Student: A methionine on one of the target's helices lies against both a framework tryptophan and a CDR2 threonine of this nanobody. The target is a bacterial DUF1311 domain-containing protein, possibly just one domain of it.

The target sequence is MAIFSCLSLFGQSVSKHPIDVELDRCLQDSSGQSTAGMRECTYAAMDAWDDAMNKTYVELMMALSPASQDSLRQAQRAWLVFRDSQFALNDQVYMNDLNGTMYHVMASYANMDVVKRRAEELRNMMEIVKLK

The starting nanobody is QVQLQESGGGLVQPGGSLRLSCAASGSIEDFTILGWYRQPPGKQREWVATILRVGSTIYADSVKGRFAISRDNAKNTVYLQMNDLKPEDTAVYYCNAFQSGVLSWGQGTQVTVSS

The two are predicted to dock like this:
């Protein structure tokens, strides 16, 4: 989002990703009327982002030079370690240090966002590679 | 982080109504979870109501049917309409906002339900 601004540069309308659309639909359904249902919707979205991330990783491997493939492999292995550690931190804070099932919903969103951000990072890189 | 400020608390008789407001320093349109919590005297903070970005609402059993959470994205404000108030609703009421692993709290507004 420095994507823009000359103060008002960033008013663009951006289409929602299909995964975000499905998450919103799940949450608007009867599932979104309980904390258990909210968590189920969020975990389904996280699984979908994980699938999207892995698909983009394969696309990148097919498009990159051998040296760049090695760098991507190393970065992704490090990210998986980060992911697991961040999941552990999010779970500890929201499920053990805070009291209440709404905090458990917050944990699931936080964990989904970790995966979503990585999927977006790899997609952005794939778009750059396509432009060369 | 967003800054949140509650208002609308006060002293009210049983059976009465209050509307709490929670003003945010920035756009609330992006927040995944917005909510109200309360801390009764001598007790731990407890969840009251939540509204999702998509408009879905959920309430604690103790307030269901009496309280209504809503949002006005244009005013960056979350509301809690409290009807049929009871002495056990006496508490400091806090709003909160959650996005991207960051949870922000307001400073609270006192609601006292007493004859």
């Amino acid at each position: 989002m420095a994507i823009f601004s000359c103060l008002s540069l960033f008013g663009q309308s951006v289409s929602k990703h299909p995964i975000d659309v499905e998450l919103d639909r799940c949450l608007q359904d009867s599932s979104g009327q309980s904390t258990a249902g909210m968590r189920e919707c969020t975990y389904a979205a996280m699984d979908a982002w994980d699938d999207a991330m892995n698909k983009t990783y394969v696309e990148l491997m097919m498009a990159l030079s051998p040296a760049s493939q090695d760098s991507l492999r190393q970065a992704q292995r490090a990210w998986l370690v980060f992911r697991d550690s961040q999941f552990a931190l999010n779970d500890q804070v929201y499920m053990n240090d805070l009291n209440g099932t709404m905090y458990h919903v917050m944990a699931s969103y936080a964990n989904m966002d970790v995966v979503k951000r990585r999927a977006e990072e790899l997609r952005n890189m794939m778009e750059i590679v396509k432009l060369k | 982080q967003v800054q949140l400020q509650e208002s609308g608390g006060g002293l009210v008789q049983p059976g009465g109504s209050l509307r709490l407001s929670c003003a945010a320093s920035g756009s609330i349109e992006d927040f995944t979870i917005l909510g109200w919590y309360r801390q009764p005297p001598g007790k731990q903070r407890e969840w009251v109501a939540t509204i999702l970005r998509v408009g879905s609402t959920i309430y604690a059993d103790s307030v269901k049917g009496r309280f209504a959470i809503s949002r006005d994205n244009a005013k960056n404000t979350v509301y809690l309409q409290m009807n049929d108030l009871k002495p056990e609703d006496t508490a400091v009421y806090y709003c909160n906002a959650f996005q991207s692993g960051v949870l922000s709290w307001g400073q609270g507004t006192q609601v006292t339900v007493s004859s």

What surrounds that methionine?

Tutor: It is the target's M102, in a largely nonpolar patch with L27, M38, Y94, Y103, M106 and Y109. Every structure and binding effect we discuss is computed, and none is measured. Numbering runs sequentially along each chain, without an antibody scheme.

Student: Take T32P/I58N. The binder's T32 in CDR1 touches the target's Y109, and I58 in CDR2 touches S34 and M38. What happens?

Tutor: Predicted binding is essentially unchanged. Proline still meets Y109, while asparagine only grazes the target's G32, Q33, S34 and M38. That looser fit has no evident cost in this pair. The starting sequence remains the working design.

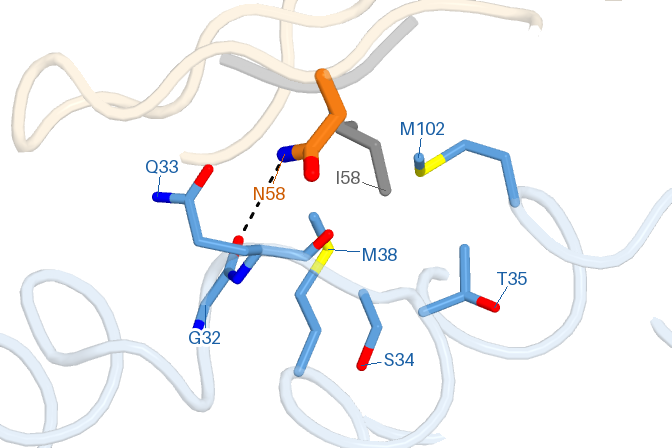
I58N, with the old side chain gray, the new one orange, and target residues including S34 and M38 blue. Throughout, dashed lines are the polar contacts of just the one model drawn; the text counts only contacts that most of the models share.

Student: What about R53V/F98L? In CDR2, R53 forms a salt bridge with the target's D24 but sits near the like-charged K16. In CDR3, F98 rests against the target's Y94 and M106.

Tutor: Predicted binding is greatly reduced, and the mutant has no reliable placement on the target. Losing the charge pair or the aromatic ring might matter, but this mutant cannot separate them.

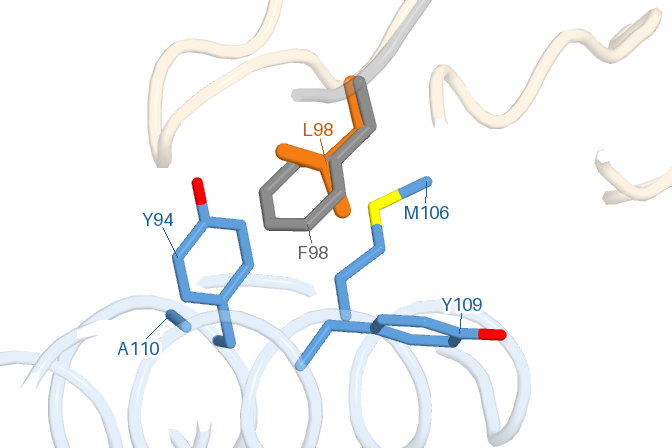
F98L, laid onto the earlier design's pose, with target Y94, M106, Y109 and A110.

Student: And I33F/S56N/L103V? The binder's I33 in CDR1 touches the target's M106 and Y109. S56 in CDR2 hydrogen-bonds to the target's L27 backbone, and L103 in CDR3 contacts the target's Y103 and M106.

Tutor: Together they leave predicted binding about the same. Phenylalanine additionally reaches the target's M38, M102 and V105, asparagine keeps the backbone bond, and valine touches Y94 instead. The binder's Q44 gains a hydrogen bond to target N99, while its V54 loses L27. Gains and losses may cancel, and nothing is carried forward.

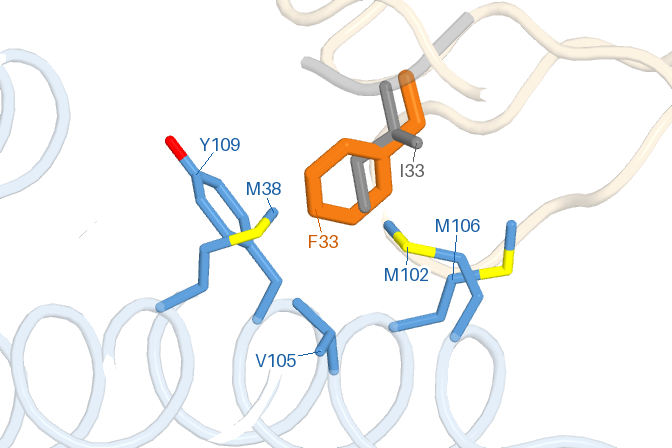
I33F with target M38, M102, V105, M106 and Y109.

Student: How does T32F/I33M fare? These CDR1 neighbours both touch the target's Y109, and I33 also touches M106.

Tutor: Predicted binding is improved, making this the working design. The binder's F32 spans the target's L27, V105 and Y109, while M33 lies against M102, V105 and M106. A broad ring and a flexible nonpolar chain plausibly cover this greasy surface better, though the credit belongs to the pair.

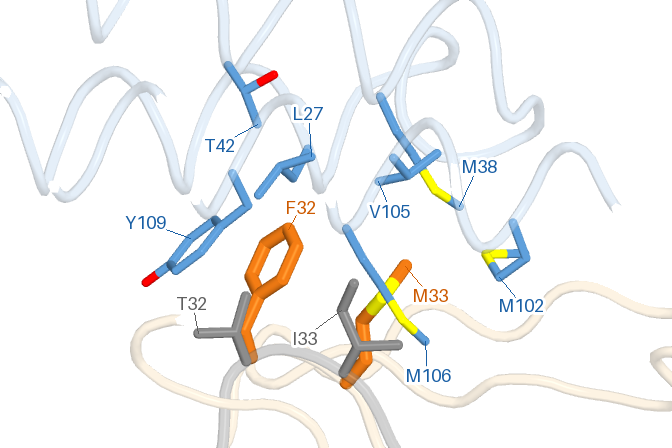
T32F and I33M with target residues including L27, M102, V105, M106 and Y109.

Student: Consider F32W/I58L/F98W. The binder's F32 has the contacts you just described, I58 meets target S34 and M38, and F98 now meets Y94, M106 and Y109.

Tutor: This mutant has reduced predicted binding. W32 keeps the same partners, L58 adds the target's Q33 and M102, and W98 adds A110 and a hydrogen bond to Y94. However, the binder's G101 loses its backbone bond to Y94, and its L103 leaves the target's Y103. The larger rings may displace CDR3, so touching more residues need not help. The working design stays.

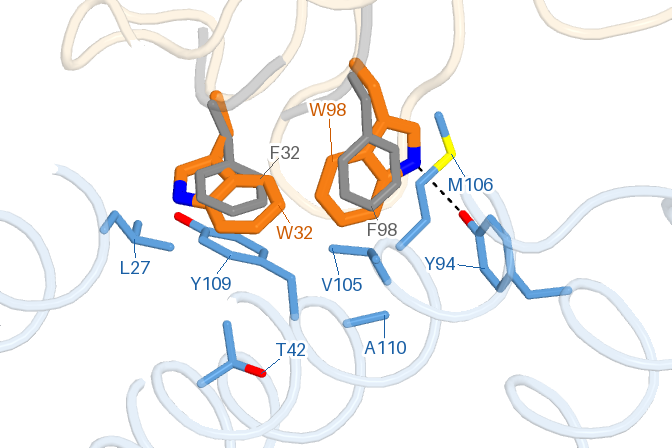
F32W and F98W with target residues including L27, Y94, M106 and Y109.

Student: What of E29M/S56T/I58L? E29 in CDR1 has no consistent partner, S56 bonds to the target's L27 backbone, and I58 touches S34 and M38.

Tutor: There is no real change in predicted binding. Methionine finds no lasting partner either, threonine retains the hydroxyl and the bond, and leucine contacts M38. These look like conservative changes where they meet the target, and none is kept.

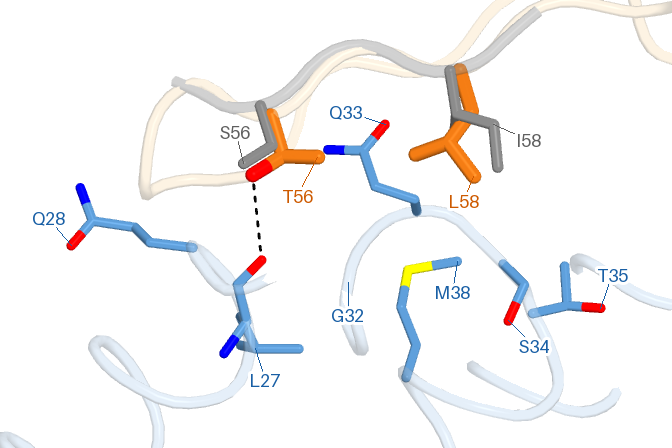
S56T and I58L with target residues including L27, S34 and M38.

Student: How about I58L/S100R/G101A? I58 again starts against the target's S34 and M38. In CDR3, S100 only brushes target Y109 and D113, and G101 bonds through its backbone to Y94.

Tutor: Predicted binding is again about unchanged. Arginine forms a salt bridge with the target's D113 but approaches the positive R117, which may offset it. Alanine keeps the Y94 bond and touches A110, and leucine adds the target's Q33. Meanwhile, the binder's S56 loses its bond to L27. We keep the working design.

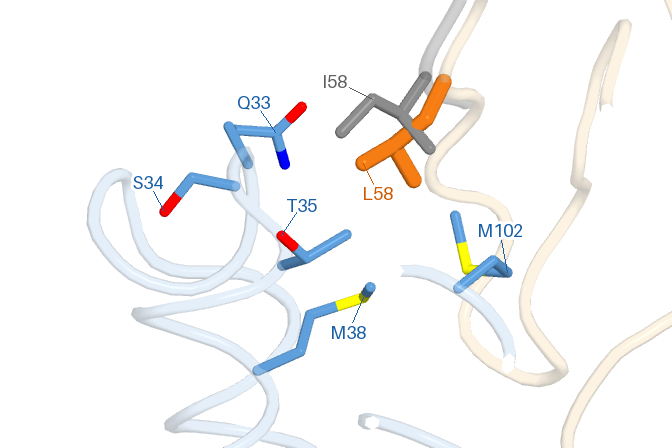
I58L with target Q33, S34, T35, M38 and M102.

Student: And S56L/F98I? The binder's serine bonds to the target's L27 backbone, and its phenylalanine contacts Y94, M106 and Y109.

Tutor: Predicted binding is sharply reduced, with no dependable docking arrangement. Leucine's side chain cannot hydrogen-bond, and isoleucine lacks a flat ring. Both mutants with an aliphatic residue at binder position 98 fare badly, which hints that the ring matters, but each carries another substitution.

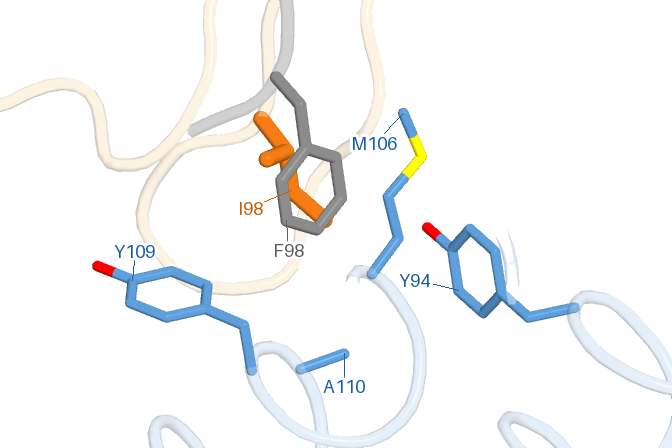
F98I with target Y94, M106, Y109 and A110.

Student: What does V54D/G101M/L103Y do? V54 in CDR2 sits against the target's D24, L27 and Q28. The binder's G101 bonds to target Y94, and its L103 touches target Y103 and M106.

Tutor: It greatly reduces predicted binding, and the complex cannot be modelled with confidence. An aspartate beside the target's D24 could be repelled, and the bulkier CDR3 residues could crowd the interface. Either explanation is conjecture.

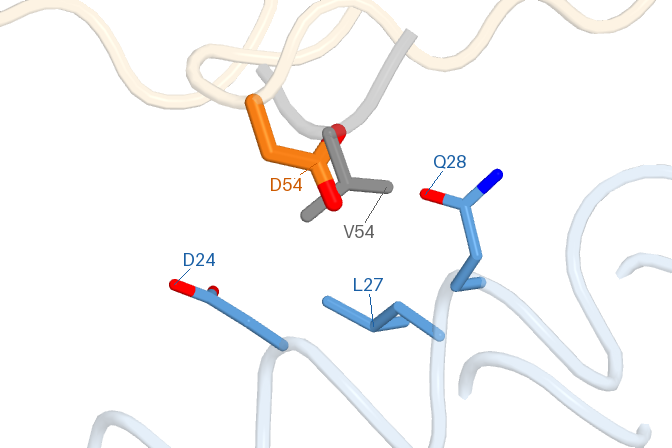
V54D with target D24, L27 and Q28.

Student: Then R53F/N96Y? R53 pairs with the target's D24, near K16, while N96 in CDR3 makes only glancing contact with target M106.

Tutor: Here too predicted binding is much reduced, and the pose is uncertain. The salt bridge becomes impossible, and tyrosine may not fit where asparagine did, but there are no trustworthy contacts to settle it. Like the previous two mutants, this one is set aside.

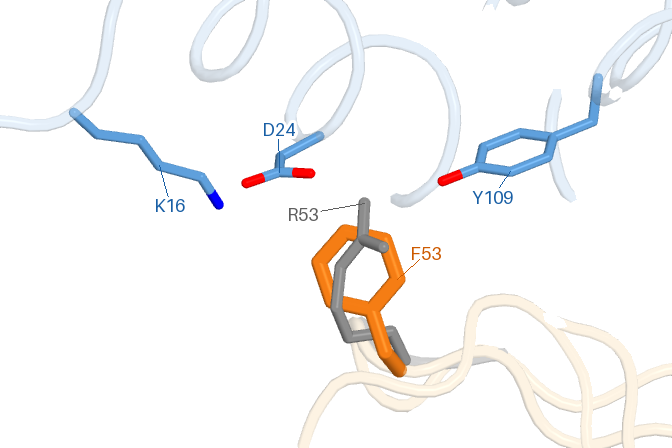
R53F with target K16, D24 and Y109.

Student: Take S56T/T57I/I58L, all in CDR2. S56 bonds to the target's L27 backbone, T57 skims the target's Q33, and I58 touches S34 and M38.

Tutor: Predicted binding is improved, and all three enter the working design. T56 keeps the bond, L58 meets target Q33, S34 and M38, and I57 has no stable contact. The binder's V54 gains a backbone hydrogen bond to target Q28, although its L103 leaves target Y103. Since S56T/I58L was neutral alongside E29M, T57I may help indirectly by shaping CDR2, but it is never tried alone.

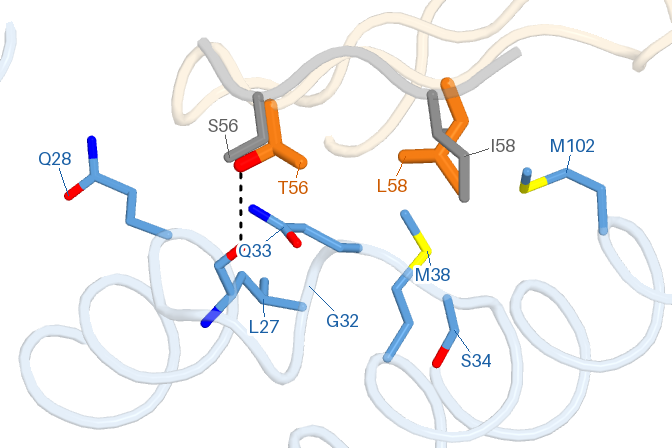
S56T and I58L with target residues including L27, Q28, Q33, S34 and M38.

Student: What about G101P by itself? That CDR3 glycine has the backbone bond to the target's Y94.

Tutor: The result is improved predicted binding, so proline joins the working design. It loses the bond and only lightly touches Y94. However, the binder's S100 now settles against target Y109 and A110, and framework Q44 hydrogen-bonds to target N99. Proline restricts the backbone and may hold CDR3 in a favorable shape.

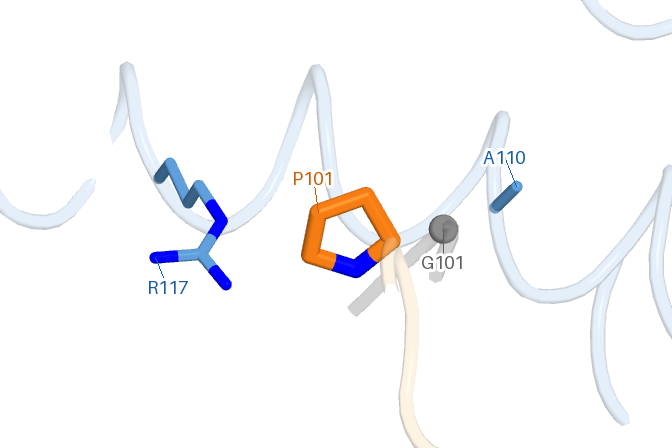
G101P with target A110 and R117.

Student: And R53N, replacing the arginine that pairs with the target's D24?

Tutor: Predicted binding is roughly unchanged, although asparagine makes no persistent contact. The salt bridge therefore seems dispensable here. The earlier losses with R53V and R53F may reflect their accompanying substitutions, or a dislike of nonpolar side chains at this position. The working design retains arginine.

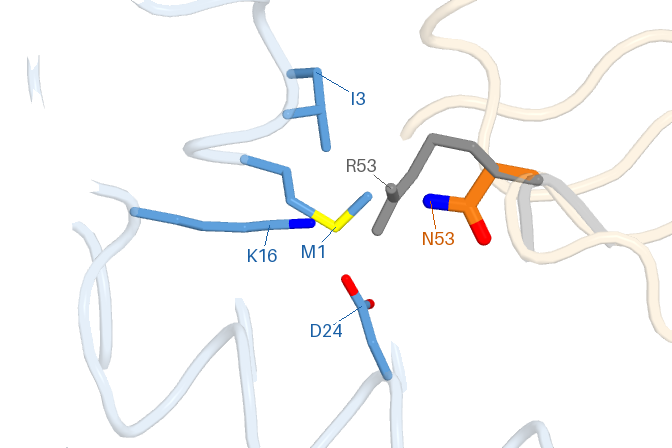
R53N with target M1, I3, K16 and D24.

Student: What happens with M33I? The binder's methionine lies against the target's M102, V105 and M106.

Tutor: Restoring isoleucine reduces predicted binding. It touches the same residues, and the binder's S100 even gains target D113, so the contacts do not explain the loss. Perhaps an unbranched chain adapts better to this surface. Methionine stays, now with evidence of its own contribution.

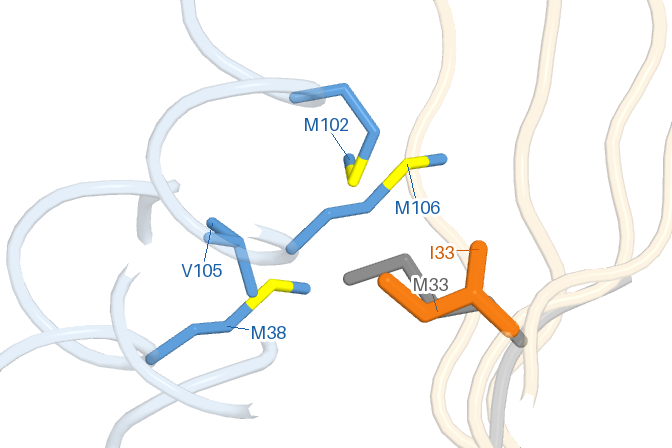
M33I with target M38, M102, V105 and M106.

Student: And M33F, starting from those same methionine contacts?

Tutor: Predicted binding is greatly reduced. Phenylalanine keeps the target's M102 and M106 but loses V105, and the bond from binder Q44 to target N99 disappears. The earlier mutant containing I33F was neutral, but it had threonine at binder position 32, among other differences. The ring may fit poorly beside F32.

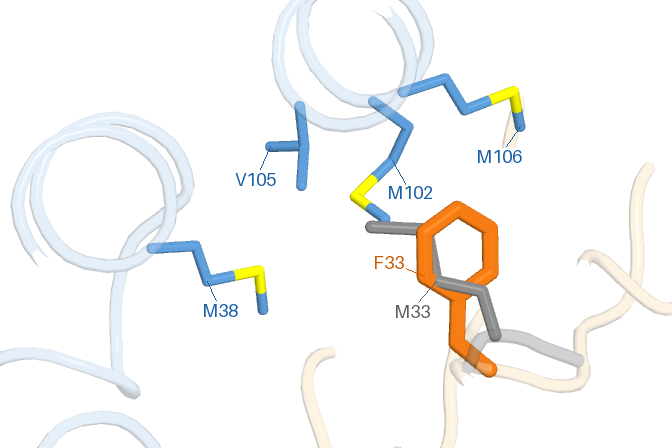
M33F with target M38, M102, V105 and M106.

Student: Which design is best overall?

Tutor: The one carrying T32F/I33M/S56T/T57I/I58L/G101P. Its predicted binding is greatly improved over the start, and its interface is modelled with confidence.

Its sequence is QVQLQESGGGLVQPGGSLRLSCAASGSIEDFFMLGWYRQPPGKQREWVATILRVGTILYADSVKGRFAISRDNAKNTVYLQMNDLKPEDTAVYYCNAFQSPVLSWGQGTQVTVSS

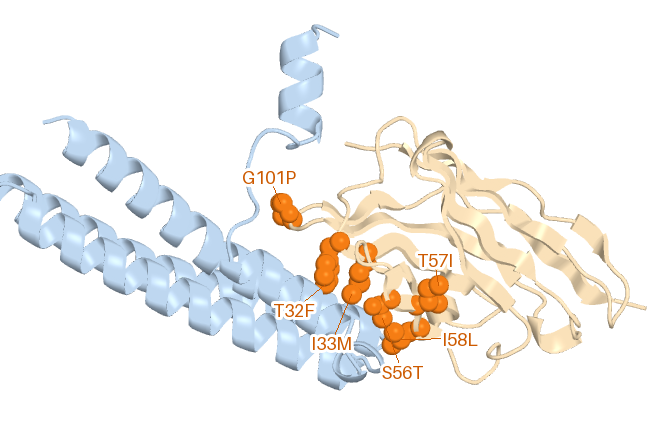
The final complex, with the target pale blue, the binder pale orange, and side chains that differ from the start as orange spheres.

Student: So what does this target want from a binder?

Tutor: The predictions favor well-fitted nonpolar cover. In CDR1, that means F32 against the target's L27 and Y109, and especially flexible M33 against M102, V105 and M106. The binder's W47 and T50 also cover target M102, while its Y37 and W105 meet target Y103.

In CDR2, they favor nonpolar L52, V54 and L58 along the target's L27 and M38, with I57 alongside and a small hydrogen-bonding side chain at 56 for the L27 backbone. In CDR3, they favor F98 against target Y94, M106 and Y109, with proline at 101.

Salt bridges to the target's D24 or D113 show no clear predicted benefit. The clearest substitutions to avoid are isoleucine and, above all, phenylalanine at binder position 33 in this design. Replacing F98, or putting tryptophan at 32, aspartate at 54 or leucine at 56, also looks risky, though that evidence comes only from combined substitutions.